Design review of a minibinder against an antibiotic biosynthesis monooxygenase

The target was an antibiotic biosynthesis monooxygenase from Pseudonocardiaceae.

Target sequence: MAVRMTLTMQVGTTDADEFITRCRPAADYAATVEGCLGQAITARDLADGVTEFVITSDWTDRESFHRFETSEEQDRVTAPLAALRRSARMELAEIGAQQ

Starting binder sequence: MSEEDKKLLREFGKILLNIKENPEEIKKMSEEEPEKFKELVEKLEELANKLELPADLQFFVSYLKQSPIEFALDYIKKKLKRFPFRKYIIEPAQ

Co-folded model of the target and the binder:
Amino acid sequence: MAVRMTLTMQVGTTDADEFITRCRPAADYAATVEGCLGQAITARDLADGVTEFVITSDWTDRESFHRFETSEEQDRVTAPLAALRRSARMELAEIGAQQ
Amino acid sequence: MSEEDKKLLREFGKILLNIKENPEEIKKMSEEEPEKFKELVEKLEELANKLELPADLQFFVSYLKQSPIEFALDYIKKKLKRFPFRKYIIEPAQ
């Protein structure tokens, strides 16, 4: 069953441009991974100098996402994000057959 | 940090360390006592929301809530293997 991962992160708005720059290597890696069906990133400014980033990615199944998420390359390319993000919450939802 | 916050942080850290160190017990609970396991995960989520935890721990709690237990146990083994649970989360007993 295909799954959609939704990752919601908050950063300080003054860090938002740097944060999206640091996301590019992670996005590039994900696009090369067997089982990745697509991804997107959006951002919006919230109150009090916070910018919310939402990354969505679709995967052929939970196992392909899990292998990607626990890979050493994922660790390497996402490590620079840790210094800027203040929160991270993820959701996984099964996405049904296309109709 | 208040004394109540330190107590909550220690509670959070002890639960996470138990999951990491006792995966078979946690797996058994998830299979045999699923409501107790659900309450454990919800408690972790409440604590993560009350405490300003590193984002990586927030991610893990989300992953634990929404993934097969075997994947969550594998995640903490691989992604948090070097996380200093005792030093960072449990250490401040005063």

All structures and binding effects described here were predicted by computation, and none was measured in a laboratory.

The first step put isoleucine in place of the binder's Phe59 and tyrosine in place of Asp74. Phe59 had rested against the target's Leu7, Glu69 and Met90, and Asp74 had hydrogen-bonded to target His66. The pair sharply weakened predicted affinity. The variant could not be placed reliably on the target, and the loss of either the ring or the hydrogen bond might have been responsible.

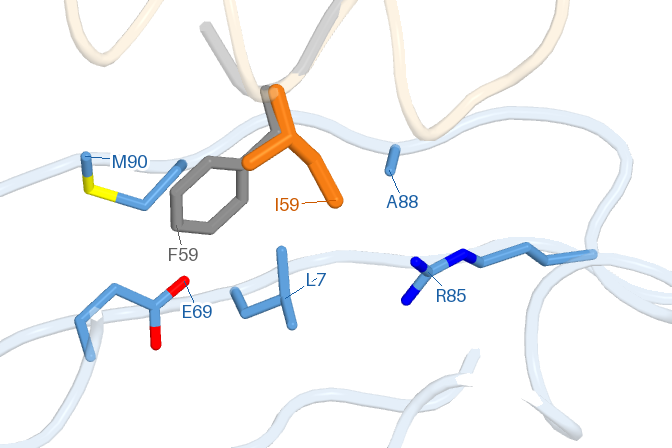
Isoleucine in place of Phe59 near target Leu7, Glu69 and Met90, with the old side chain gray, the new one orange and target residues blue. Throughout, dashed lines are the polar contacts of just the one model drawn; the text counts only contacts that most of the models share.

The second step tried glutamate in place of Phe71, whose ring lay against the target's Arg62, Glu63 and His66. The model estimated that binding hardly changed, and the starting design remained the current lead. Glu71 still touched target Arg62 and His66 and formed a salt bridge with the arginine, which may have made up for the missing ring.

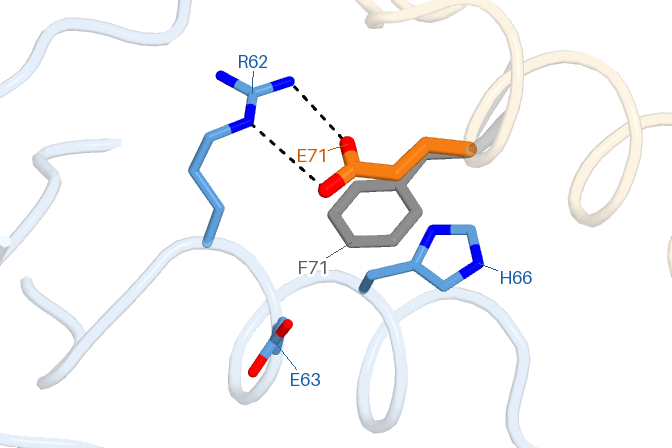
Glutamate in place of Phe71, beside target Arg62, Glu63 and His66.

Next came leucine in place of Ala55 and glutamate in place of Lys79. Ala55 had touched target Arg85 and Ser87, while Lys79 had a salt bridge to target Asp75 and a hydrogen bond to the backbone of target Glu69. Once both edits were in the sequence, computed affinity was far lower. Leu55 found no lasting contact, and Glu79 set a negative charge beside the target's Asp75. Repulsion was a plausible cause, though the bulkier leucine could have contributed.

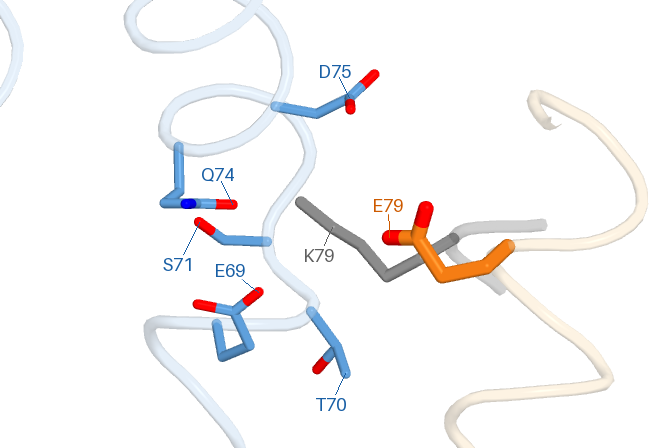
Glutamate in place of Lys79, near target Glu69, Thr70 and Asp75.

The fourth step put glutamate in place of Asp56, which had formed a salt bridge with target Arg85. For this variant, predicted binding improved, and it became the current lead. Glu56 gave up the salt bridge and only grazed target Ala82, so the contacts did not explain the gain.

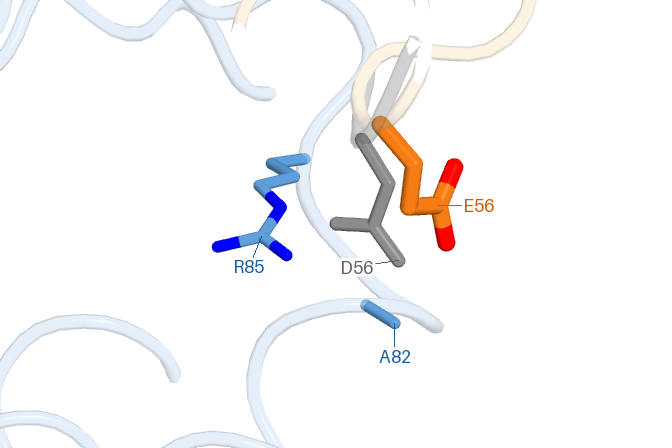
Glutamate in place of Asp56, with target Ala82 and Arg85.

Asparagine in place of Phe59 was then paired with isoleucine in place of Phe71. The first ring had covered target Leu7, Glu69 and Met90, and the second target Arg62, Glu63 and His66. With these edits applied, expected binding was greatly reduced. No dependable bound arrangement emerged, perhaps because removing both rings took away too much packing surface.

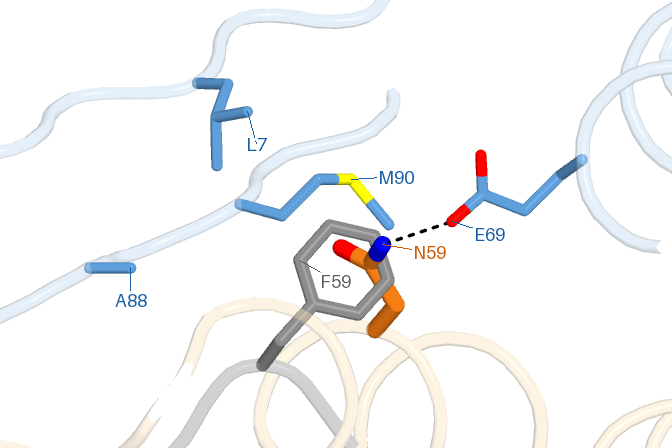
Asparagine in place of Phe59, near target Leu7, Glu69, Ala88 and Met90.

The sixth step tried phenylalanine in place of Tyr63, which sat against the target's Phe65, His66 and Met90 and hydrogen-bonded to the histidine. The modelled interface was much worse than that of the current lead, and the binder's position became uncertain. Since the edit removed only a hydroxyl group, that group and its hydrogen bond probably helped to anchor the binder.

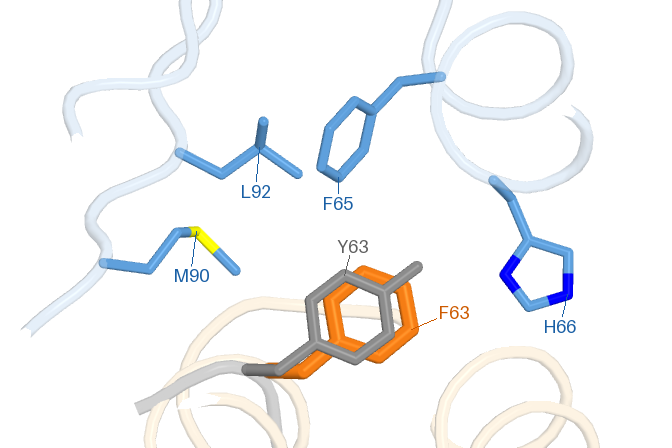
Phenylalanine in place of Tyr63, beside target Phe65, His66 and Met90.

Aspartate in place of Tyr63 followed, together with glutamate in place of Phe71. Both old rings had touched target His66, and the tyrosine also reached target Phe65 and Met90. The combination severely weakened predicted affinity and left no trustworthy model of the complex. Glu71 had been roughly neutral in the starting design, so suspicion fell on Asp63, a short, charged residue poorly suited to those nonpolar neighbours.

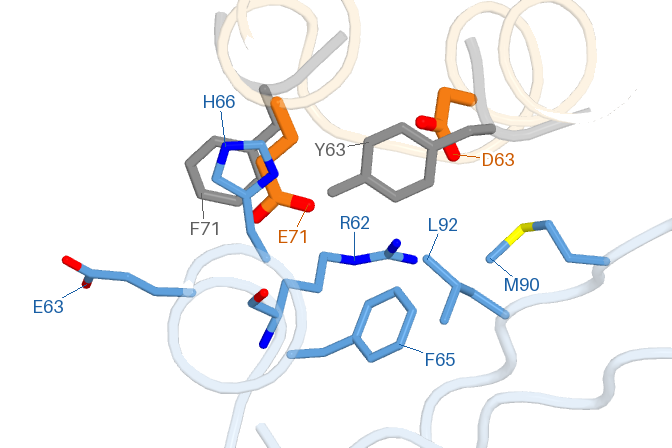
Aspartate in place of Tyr63 and glutamate in place of Phe71, laid onto the earlier design's pose near target Arg62, Phe65, His66 and Met90.

The eighth step put histidine in place of Tyr63, again changing the residue that met target Phe65, His66 and Met90. The model estimated that this diminished binding. His63 kept target Met90 and hydrogen-bonded to target Glu69 instead of His66, while the binder's Ala55 and Gln58 lost contacts along the target strand around Ser87. A smaller polar ring apparently could not reproduce the reach of tyrosine.

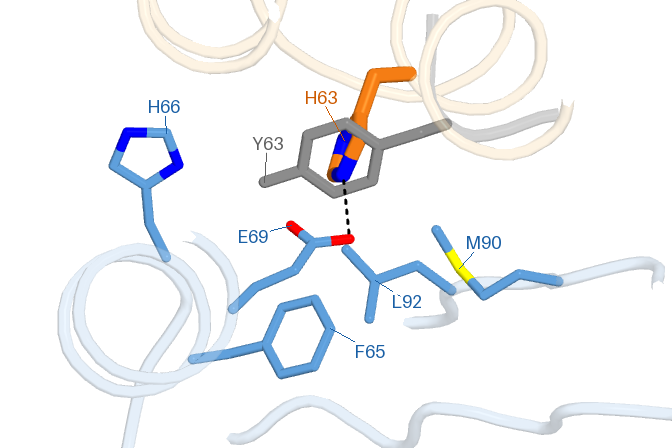
Histidine in place of Tyr63, with target Phe65, His66, Glu69 and Met90.

Leucine in place of Phe71 was next combined with glycine in place of Lys79. The ring had touched target Arg62, Glu63 and His66, and the lysine target Glu69, Thr70 and Asp75. Once these edits were present, predicted affinity was much lower. Leu71 retained target Arg62 and His66, but Gly79 held nothing. Losing the lysine's salt bridge was a likely cost, and glycine can also loosen a helix, but neither edit was tested alone.

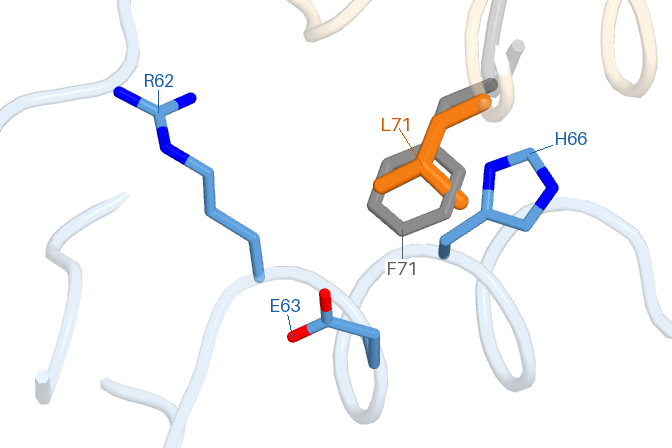
Leucine in place of Phe71, beside target Arg62, Glu63 and His66.

The tenth step brought asparagine in place of Ser62 and glutamate in place of Phe71. The serine had hydrogen-bonded to the backbone of target Met90, and the ring had lain on target Arg62, Glu63 and His66. For this variant, modelled binding deteriorated. Asn62 kept the hydrogen bond and Glu71 paired with target Arg62, but the backbone bond between binder Phe59 and target Ala88 disappeared. Given the earlier neutral result for Glu71, the larger residue at position 62 may have disturbed the fit against the target strand.

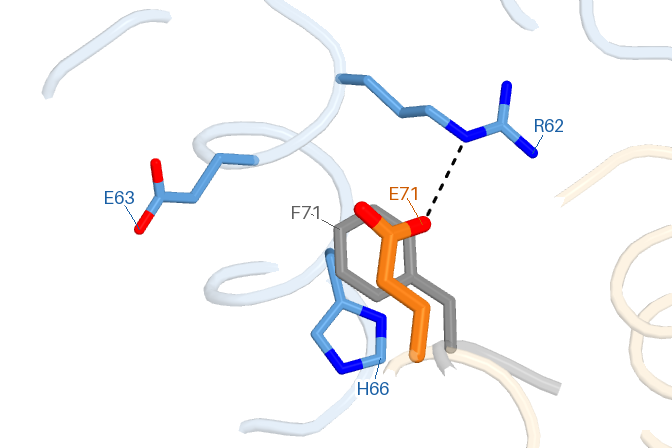
Glutamate in place of Phe71, near target Arg62, Glu63 and His66.

Then came asparagine in place of Ser67, a loop residue that brushed target Arg62 and Leu92, and arginine in place of Phe71, which met target Arg62, Glu63 and His66. With both applied, binding was predicted to be greatly reduced. Asn67 made the same faint contacts, while Arg71 formed a salt bridge with target Glu63 and kept His66 but no longer touched Arg62. A positive charge near that target arginine may have been unfavorable, though an effect of the loop edit could not be excluded.

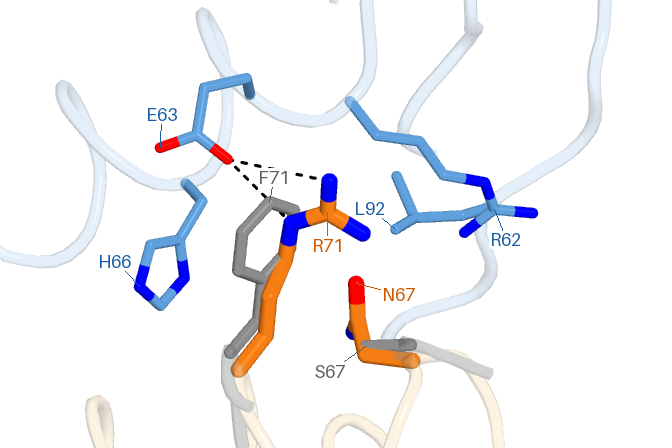
Arginine in place of Phe71 and asparagine in place of Ser67, with target Arg62, Glu63, His66 and Leu92.

The twelfth step put tyrosine in place of Phe59 and histidine in place of Phe71. The former had contacted target Leu7, Glu69, Ala88 and Met90, and the latter target Arg62, Glu63 and His66. The computed interface was better than that of the current lead, and both edits were carried forward alongside Glu56. Tyr59 kept the old contacts, added packing against target Met5 and Ala88, and hydrogen-bonded to target Glu69. His71 stayed against target Arg62 and His66 and hydrogen-bonded to target Glu63. Each edit preserved a flat ring while giving a nearby carboxylate a partner, which probably helped, although their shares could not be separated.

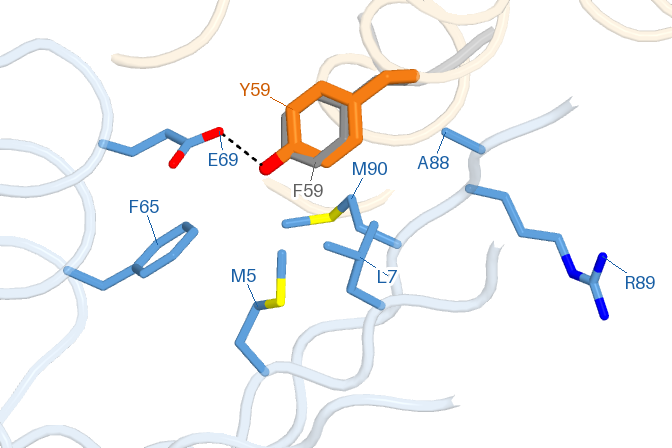
Tyrosine in place of Phe59, among target Met5, Leu7, Glu69, Ala88 and Met90.

Asparagine in place of Glu45 was then tried with serine in place of Gln66. Glu45 had no stable contact with the target, whereas Gln66 touched target Met90 and Glu91 and made hydrogen bonds with target Arg62 and Leu92. The pair improved predicted affinity, and this variant became the current lead. Ser66 kept both hydrogen bonds and now lay against target Glu91 and Leu92. The shorter side chain may have fitted that end of the strand better, but an indirect contribution from Asn45 remained possible.

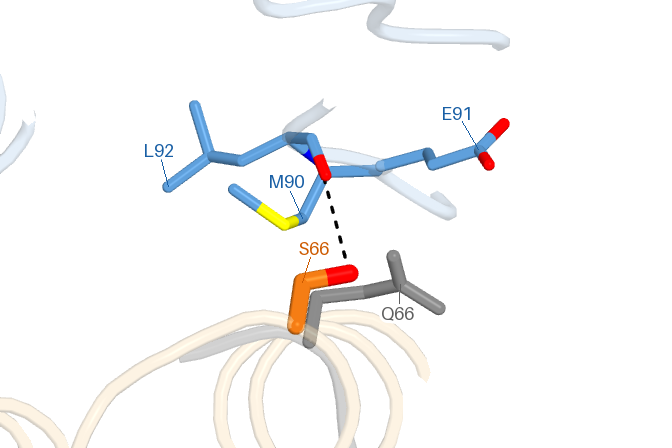
Serine in place of Gln66, beside target Met90, Glu91 and Leu92.

The fourteenth step put glutamate in place of both Leu17 and Ile90, binder residues with no persistent target contact. The model estimated that binding diminished. Neither glutamate engaged the target, so the contacts offered no explanation. Charges at formerly hydrophobic positions might have unsettled the binder's own fold.

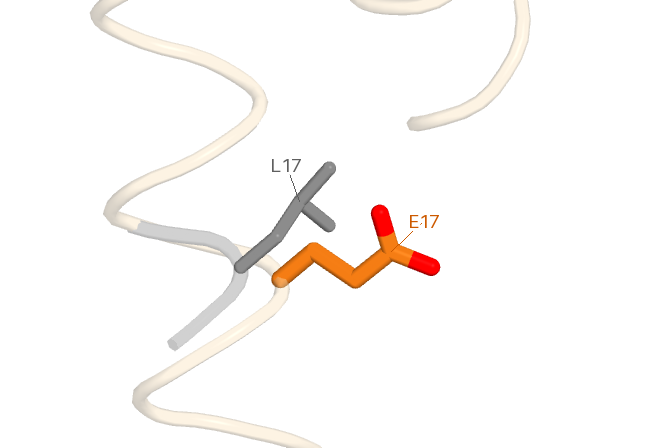
Glutamate in place of Leu17, with no target residue close enough to be drawn.

Leucine in place of Tyr75 came next, at a position that leaned on target Glu69. Once it was in the sequence, expected affinity was lower. Leu75 only skimmed target His66, Glu69 and Thr70, and packing was also lost between binder Tyr63 and target His66 and between binder Lys79 and target Thr70. The larger ring had probably filled this space and supported its neighbours.

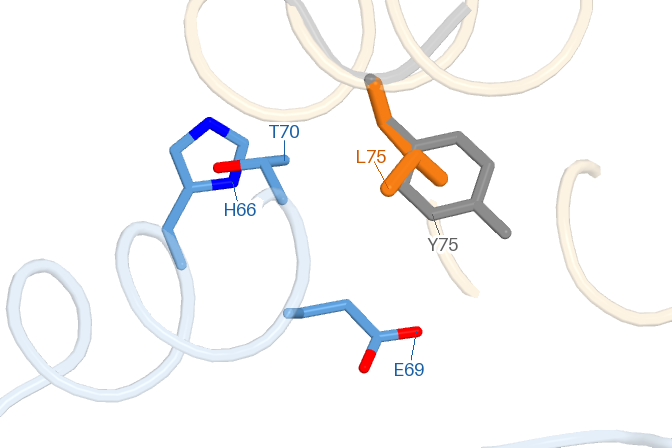
Leucine in place of Tyr75, near target His66, Glu69 and Thr70.

The sixteenth step tried glutamate in place of Lys20, which made no regular contact with the target. For this variant, computed binding deteriorated. Glu20 also stayed clear of the interface, although binder Tyr63 lost its packing against target His66. How the charge reversal acted was not evident from the contacts.

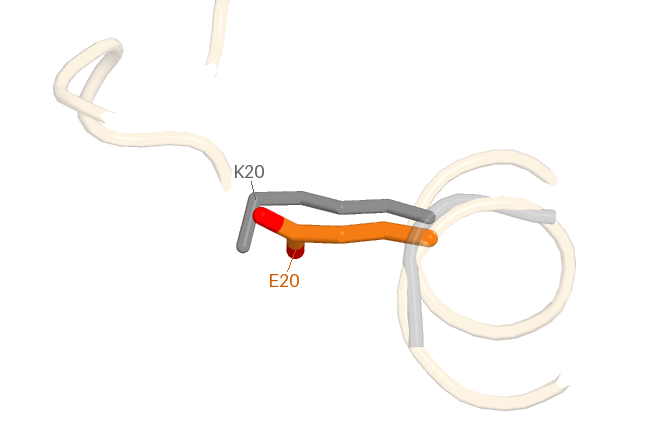
Glutamate in place of Lys20, with no target residue near enough to show.

Glutamine in place of Leu51 was then paired with alanine in place of Pro92, both in binder loops with no lasting hold on the target. With these edits applied, predicted binding was reduced. The new residues likewise formed no stable contacts, so any cause was presumably indirect, such as a change in loop shape.

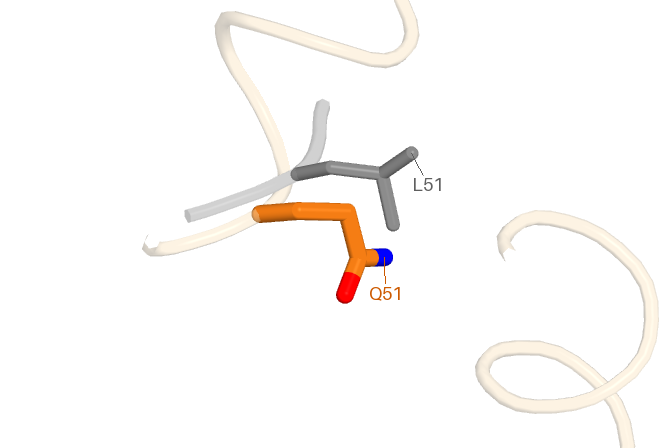
Glutamine in place of Leu51, with no target residue within drawing range.

The eighteenth step combined glutamine in place of Leu51 with isoleucine in place of Phe85, neither of which had engaged the target. The modelled interface was worse than that of the current lead. Neither replacement gained a target partner, leaving the result unexplained by the contacts.

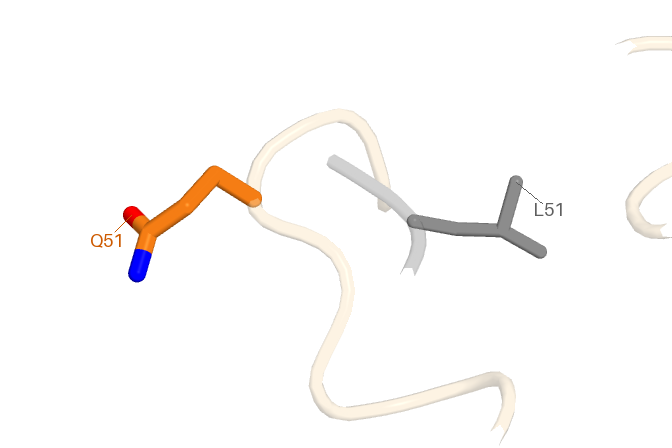
Glutamine in place of Leu51, with the old binder laid onto the new pose and no target residue close enough to appear.

The nineteenth step joined glutamate in place of Leu17 with glutamine in place of Leu51, changing two leucines that lacked consistent target contact. The pair weakened predicted affinity. Glu17 stayed off the interface and Gln51 grazed target Gln10 and Ser87. Binder Arg82 gained a salt bridge with target Asp75, while binder Tyr59 lost touch with target Met5. Every variant containing Glu17 or Gln51 had fared worse, suggesting a structural role for these leucines, although neither was changed alone.

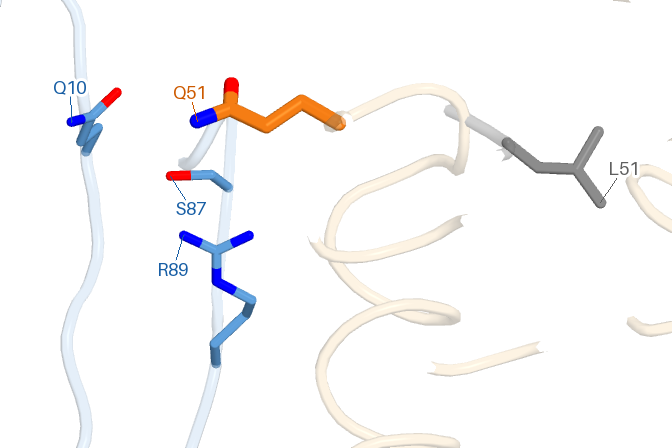
Glutamine in place of Leu51, with the old binder laid onto the new pose near target Gln10, Ser87 and Arg89.

The best design overall came from the thirteenth step and was predicted to bind far better than the start, with a confidently modelled interface. It carried asparagine in place of Glu45, glutamate in place of Asp56, tyrosine in place of Phe59, serine in place of Gln66 and histidine in place of Phe71.

Final binder sequence: MSEEDKKLLREFGKILLNIKENPEEIKKMSEEEPEKFKELVEKLNELANKLELPAELQYFVSYLKSSPIEHALDYIKKKLKRFPFRKYIIEPAQ

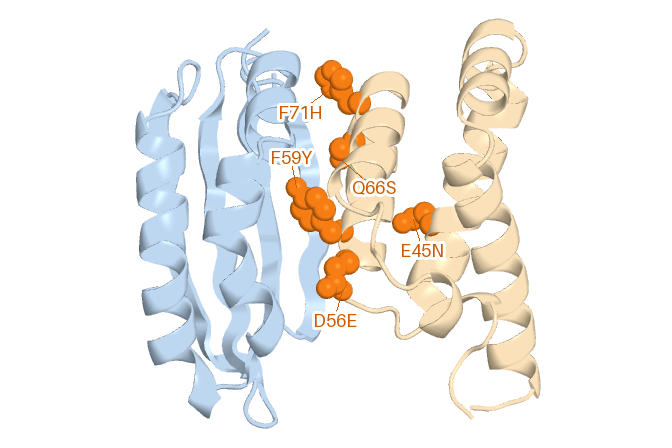
The whole final complex, with the target pale blue, the binder pale orange and the side chains that differ from the start as orange spheres.

Taken together, the predictions favored two binder helices set against the target's strand around Ser87 to Leu92 and its helical surface from Arg62 to Asp75. At the centre they favored tyrosines at binder positions 59 and 63, whose rings covered nonpolar residues around target Met90 while hydrogen-bonding to target Glu69 and His66, respectively. Along the strand, the best design used small residues at binder positions 55, 62 and 66, with Gln58, Ser62 and Ser66 bonding to the target's backbone. Glutamate was preferred to aspartate at binder position 56, for no clear structural reason.

Against the helical surface, the favored binder had histidine at 71, where phenylalanine and glutamate had also served, aspartate at 74 to meet target His66, tyrosine at 75, and lysine at 79 to pair with target Asp75. The predictions argued most directly against removing the hydroxyl of binder Tyr63, shrinking Tyr63 or Tyr75, or reversing the charge of Lys20. On the weaker evidence of paired edits, they also disfavored a nonaromatic residue at binder position 59, bulkier residues at 55 or 62, arginine at 71, the loss of Lys79, and polar replacements for Leu17 and Leu51.